# Designing a minibinder for PTS glucose transporter subunit IIA

The target is PTS glucose transporter subunit IIA from Bacillaceae.

Target sequence: MFKNSHQKKTEANSIFTPADGKFVSLETVPDPIFSNKLVGEGFAVHPSNGKIVSPVSGEITHISHTNHVMTVRNSEDIDVLIHIGLETASLKGDYFKALVTLGESVKMGDALLEFDLNYLNENAYSPLILVILPNIKNKNYSLIWQDADTLAAGETKIVSVVER

Starting binder: MEEYPESFYDNSEEAIEQSIKDIKENTKDLIRLLEKFKKTFELAKKGDKEAKRQLIFILVEILKMVAVLRRSSIRLLIRFKGYLAEQ

Predicted structure:
Amino acid sequence: MFKNSHQKKTEANSIFTPADGKFVSLETVPDPIFSNKLVGEGFAVHPSNGKIVSPVSGEITHISHTNHVMTVRNSEDIDVLIHIGLETASLKGDYFKALVTLGESVKMGDALLEFDLNYLNENAYSPLILVILPNIKNKNYSLIWQDADTLAAGETKIVSVVER
Amino acid sequence: MEEYPESFYDNSEEAIEQSIKDIKENTKDLIRLLEKFKKTFELAKKGDKEAKRQLIFILVEILKMVAVLRRSSIRLLIRFKGYLAEQ
Repeated sequence: MFKNSHQKKTEANSIFTPADGKFVSLETVPDPIFSNKLVGEGFAVHPSNGKIVSPVSGEITHISHTNHVMTVRNSEDIDVLIHIGLETASLKGDYFKALVTLGESVKMGDALLEFDLNYLNENAYSPLILVILPNIKNKNYSLIWQDADTLAAGETKIVSVVER
Repeated sequence: MEEYPESFYDNSEEAIEQSIKDIKENTKDLIRLLEKFKKTFELAKKGDKEAKRQLIFILVEILKMVAVLRRSSIRLLIRFKGYLAEQ
């Protein structure tokens, strides 16, 4: 519940998990591009199902050619990049079903994508869902992380972005 | 780790042909990403701030596709060595 514009702005900067599953520290992801934070700060989820929802309200600003990567930008100009699995661009076929299009407005919790988790578990290098904030360093923000182990898509708040 | 998935050790002619096909398709995807990067870079040079942000996303895709190609090439090598060992 919002009391004033400052409180409303703080709630708009909350980032929810886009996937159901178990929290995974970004530093333990077996991909140096992510684990060394070359893309940015973030976390990962070991998914329990193949549903991805929007972690913020905003606009879809990027969708990869094979639909395995999407970016949502909120009203505070914060990008949230969602990368489905590791080495998943090698999976030919329609294993990633986009439910949204580039430029579409979405609300937190809206369905973005469905994927075949069983297929990823058997054919991808890893089924991990990466959730990255690639442009947060270019902004005067601090990240406040929530301590959560089991994540519920669109319900578990994982990080708050707070102006410094 | 140094051990690869069991599918990497399928040394049949069919598996080798599939590996070649996979590398070809992944290469086409990399080329498409490079073309997209080039077009977006021209916009960024003209001062387009959104293009500058999009270049980072495209570079991430390029880096990930390079990693896929490296791993696909390793798979072809393993399969072909296994094929030769059975000659």

Every structure and every change in binding here comes from computation, not from measurement.

## E25K and E50I

What happens when the binder trades glutamates for lysine in helix 1 and isoleucine in helix 2? E25K with E50I is predicted to impair binding. Neither this variant nor the start docks reliably, so contacts cannot say why.

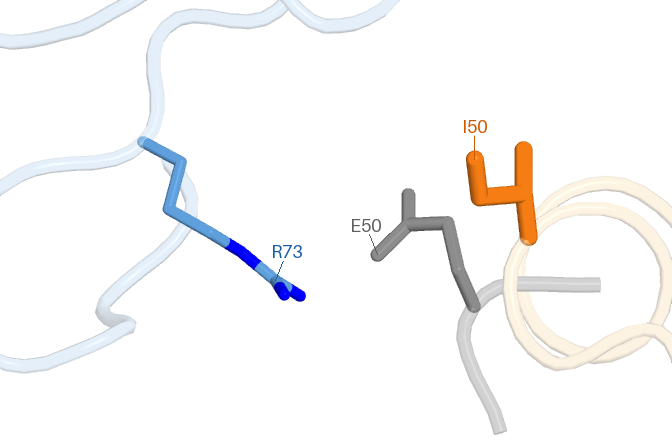
E50I is shown near target R73, with the old side chain gray, the new one orange and the target blue. Here and below, any dashes link polar atoms that lie close in one sampled model; the discussion ignores those that don't recur across predictions.

## R32E and F57N

What about reversing a charge in helix 1 and removing an aromatic ring from helix 2? The R32E and F57N variant is inferior to the start by the score. Its placement also remains uncertain.

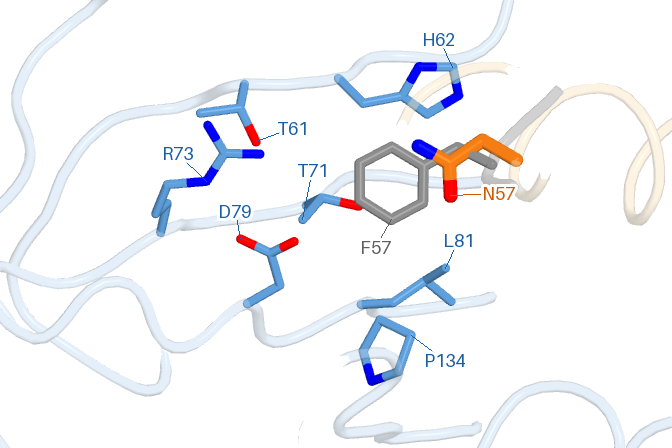
F57N appears with target H62, T71, D79 and L81.

## M65Q and A67K

Does a more polar helix 2 change matters? M65Q with A67K is computed to be unfavorable. There is still no dependable pose to interpret, and the start remains the best design so far.

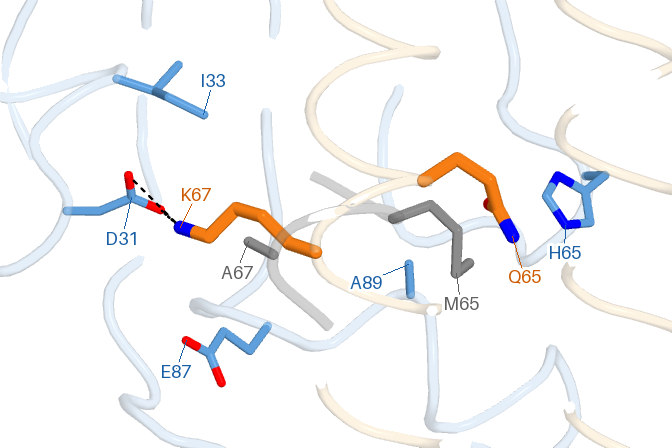
M65Q and A67K appear with target D31, E87 and A89.

## L63H and L77F

Suppose two leucines in helix 2 give way to rings? With L63H and L77F, the design is more likely to bind, by the model, and both substitutions carry forward. A defined pose emerges, in which binder H63 hydrogen-bonds to target D31 and rests against I33. Histidine suits such a mixed polar and greasy spot. Binder F77 makes no lasting contact, but may contribute indirectly.

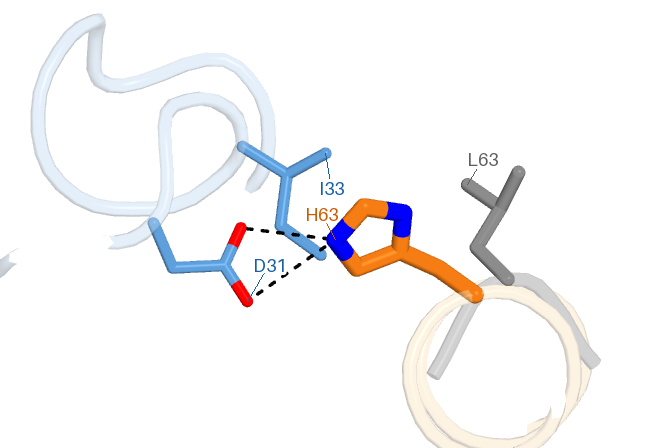
L63H is shown beside target D31 and I33.

## P5R and N26D

What do new charges in the binder's opening loop and helix 1 do? With P5R and N26D the modelled interaction gets much stronger, giving a new best design so far. Both old residues merely graze the target. Now R5 hydrogen-bonds to the backbone of target N121 and lies against E122, while D26 forms a salt bridge with target K92.

Either substitution could be responsible. Other contacts shift too, and binder K64 loses its salt bridge to target D31.

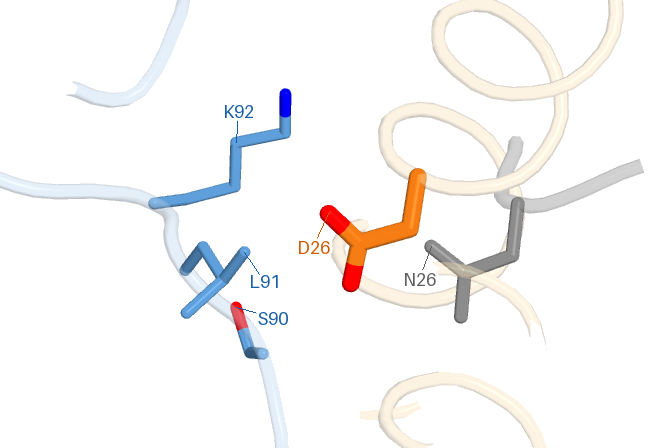
N26D appears with target S90, L91 and K92.

## R53Q and R75K

How does helix 2 respond to replacing two arginines? R53Q with R75K is predicted to impair binding severely. Beforehand, binder R53 forms salt bridges with target D77 and D79, and binder R75 hydrogen-bonds to target N123. Afterwards no reliable pose remains, suggesting that at least one arginine helps anchor the binder.

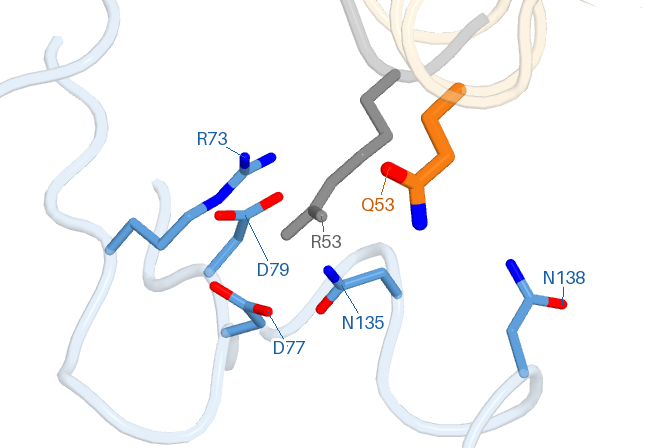
R53Q is shown with target R73, D77 and D79.

## K64Q

What if a lysine midway along helix 2 becomes neutral? K64Q is computed to be favorable, and it is kept. The lysine lies against target H68, H83 and L91 and bonds to the backbone of I84 and G85. Glutamine stays against target H83 and hydrogen-bonds to D31 and the E87 backbone. A neutral amide may be easier to bury here than a charge. Elsewhere, binder R5 gains backbone bonds while some packing is lost.

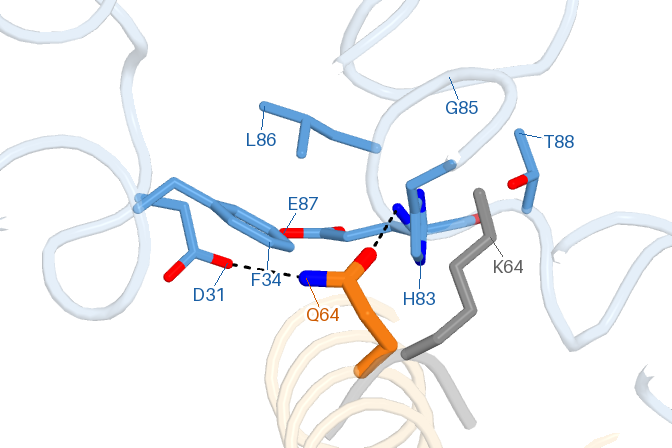
K64Q appears among target D31, H83 and E87.

## A67G

Does one methyl group on helix 2 matter? A67G makes the modelled interaction weaker. Alanine rests on target E87, which glycine hardly reaches, and binder R71 also stops packing there. Glycine may additionally loosen the helix.

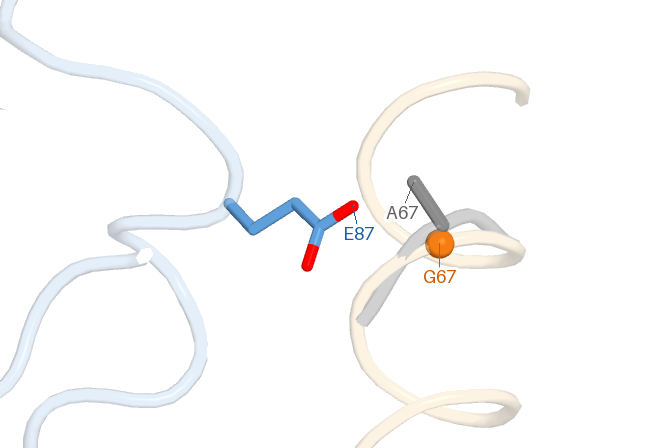
A67G is shown beside target E87.

## Q54S

How does a shorter polar residue fare in helix 2? The Q54S variant is less likely to bind, by the model. Glutamine hydrogen-bonds to target H62 and the T61 backbone, apparently beyond serine's reach. Binder E61 also loses its bond to target H62.

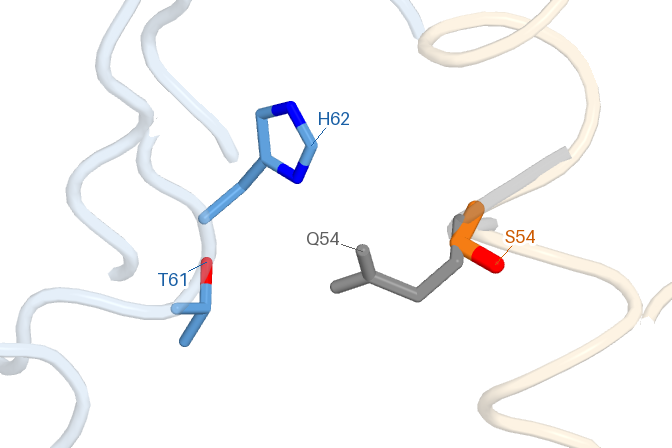
Q54S appears with target T61 and H62.

## R53D and R71Q

What follows when one helix 2 arginine turns acidic and another neutral? R53D with R71Q is far inferior by the score. Binder D53 pairs with target R73, but the salt bridges to target D77 and D79 disappear, and those acids probably repel it. Binder position 71 also gives up its bridge to target E87, so both substitutions may contribute.

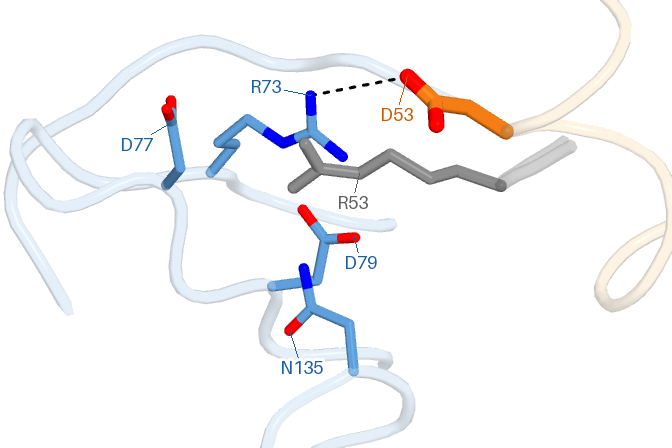
R53D is shown among target R73, D77 and D79.

## E2V and E50K

And if the opening loop and helix 2 each lose a glutamate? E2V with E50K is predicted to impair binding. Binder position 2 has no steady contact either way. Binder E50 forms a salt bridge with target R73 that lysine cannot make, which is the likelier explanation.

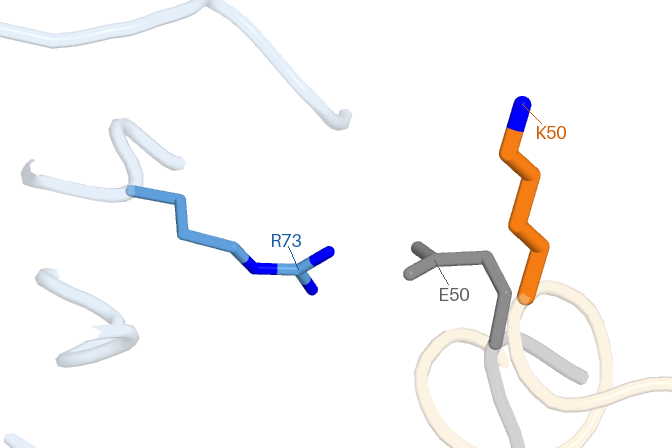
E50K appears beside target R73.

## E61D and A67V

What comes of shortening an acid and enlarging an alanine in helix 2? E61D with A67V is computed to be unfavorable. Binder E61 hydrogen-bonds to target H62 and leans on S64, whereas aspartate only brushes them. Valine preserves alanine's contact with target E87, so lost reach seems the likelier cause, though neither substitution is tested alone.

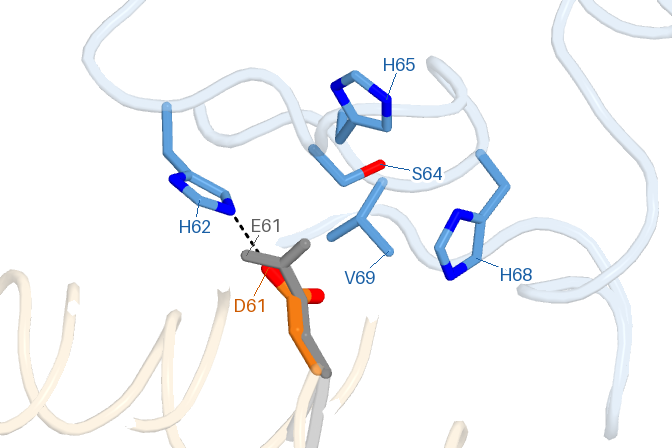
E61D is shown with target H62, S64, H68 and V69.

## D29E and K36R

Do charge-preserving substitutions in helix 1 register? D29E with K36R leaves predicted binding about the same and is not kept. Binder position 29 exchanges a salt bridge with target K92 for a hydrogen bond to target H65, perhaps an even trade. Either residue at binder position 36 just skims target H62.

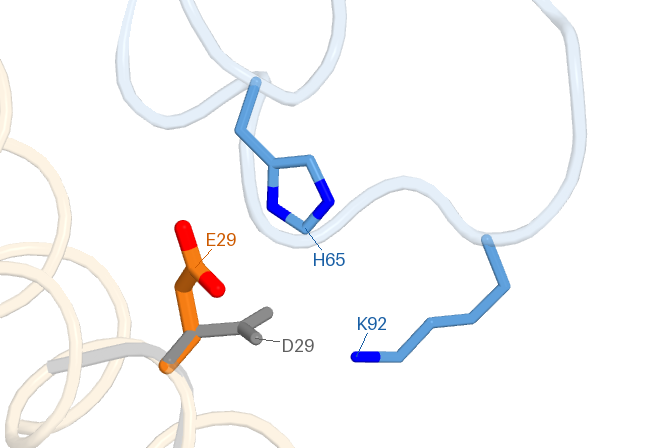
D29E appears with target H65 and K92.

## R32Y

What does an aromatic ring do on helix 1? R32Y is roughly level by the score, so arginine stays. It only grazes target H65, and tyrosine finds no steady partner, suggesting a peripheral position.

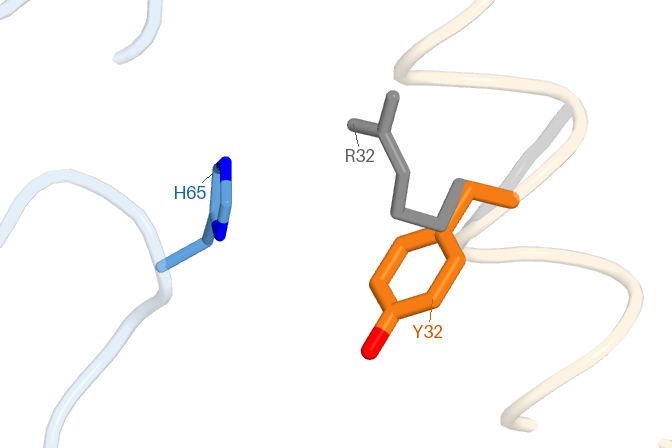
R32Y is shown near target H65.

## M65Y and V68Y

How about two tyrosines on helix 2? With M65Y and V68Y, the modelled interaction gets weaker. Both positions keep their contacts along the target loop holding E87, A89 and S90, and binder Y65 adds a bond to the A89 backbone. However, binder E61 loses its bond to target H62, and binder R71 its packing on target E87. The added bulk may displace these neighbours.

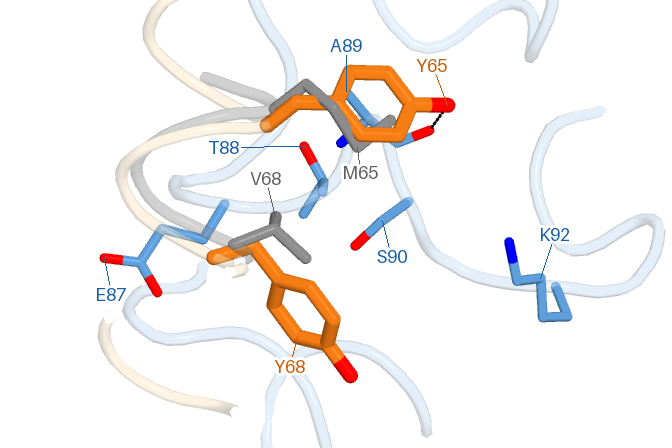
M65Y and V68Y appear with target E87, A89 and S90.

## E50D and R53K

What happens when two helix 2 residues keep their charges but change shape? The E50D and R53K variant is less likely to bind, by the model. Binder D50 still pairs with target R73. Binder K53 bridges to target D77 but misses D79 and the D77 backbone, suggesting that arginine's broad, forked tip matters.

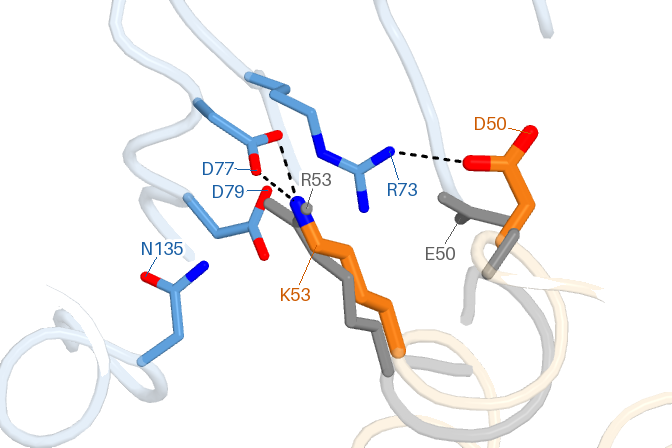
E50D and R53K are shown with target R73, D77 and D79.

## R53A and V60A

What does trimming two helix 2 residues to alanine do? R53A with V60A is computed to be highly unfavorable. The salt bridges to target D77 and D79 vanish. Binder V60 sits against target F34 and V39, while alanine scarcely reaches I33 and V39. Both charge pairing and hydrophobic packing plausibly suffer.

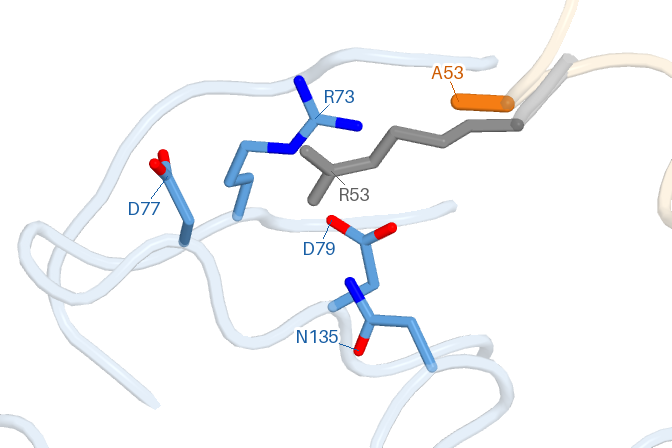
R53A appears among target R73, D77 and D79.

## R71Q

What does R71Q do on its own in helix 2? It is predicted to impair binding. Arginine forms a salt bridge with target E87 and lies against Y125, while glutamine only brushes E87. The setback is smaller than with R53D included, implying that R53D carries its own cost.

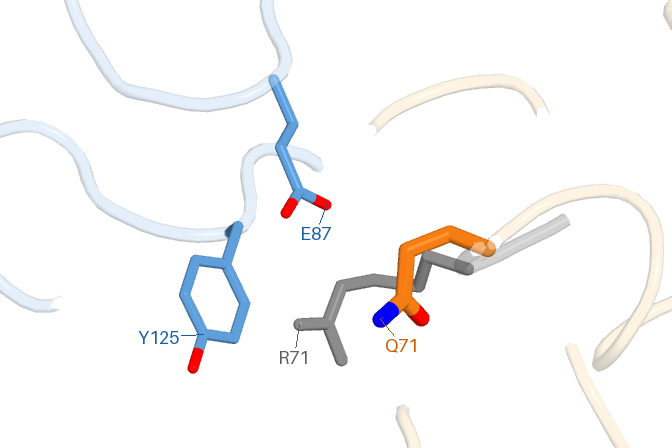
R71Q is shown with target E87 and Y125.

## What this target wants

The best design overall carries P5R, N26D, L63H, K64Q and L77F. It is far superior to the start by the score, and its interface is confidently predicted.

Final binder: MEEYRESFYDNSEEAIEQSIKDIKEDTKDLIRLLEKFKKTFELAKKGDKEAKRQLIFILVEIHQMVAVLRRSSIRLFIRFKGYLAEQ

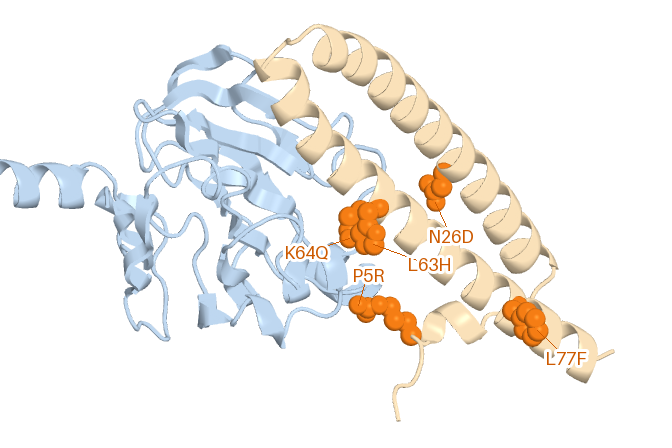
The final complex shows the target in pale blue and the binder in pale orange, with substituted side chains as orange spheres.

The predictions favor an interface carried by binder helix 2, with charges matched to the target: R53 for target D77 and D79, E50 for target R73, and R71 for target E87. Every large setback involves replacing R53, although always alongside another substitution.

Between these charges, they favor polar side chains with enough reach: binder Q54 and E61 for target H62, and binder H63 and a neutral Q64 for target D31. Hydrophobic packing comes from binder F57 against target L81 and its neighbours, binder V60 against target F34 and V39, and the compact binder A67 and V68 against target E87. Beyond helix 2, they favor binder R5 along the target backbone near N121, together with binder D26 facing target K92.

The predictions argue against shortening the polar contacts, removing or reversing the paired charges on helix 2, placing glycine at binder position 67, or putting tyrosines at both 65 and 68.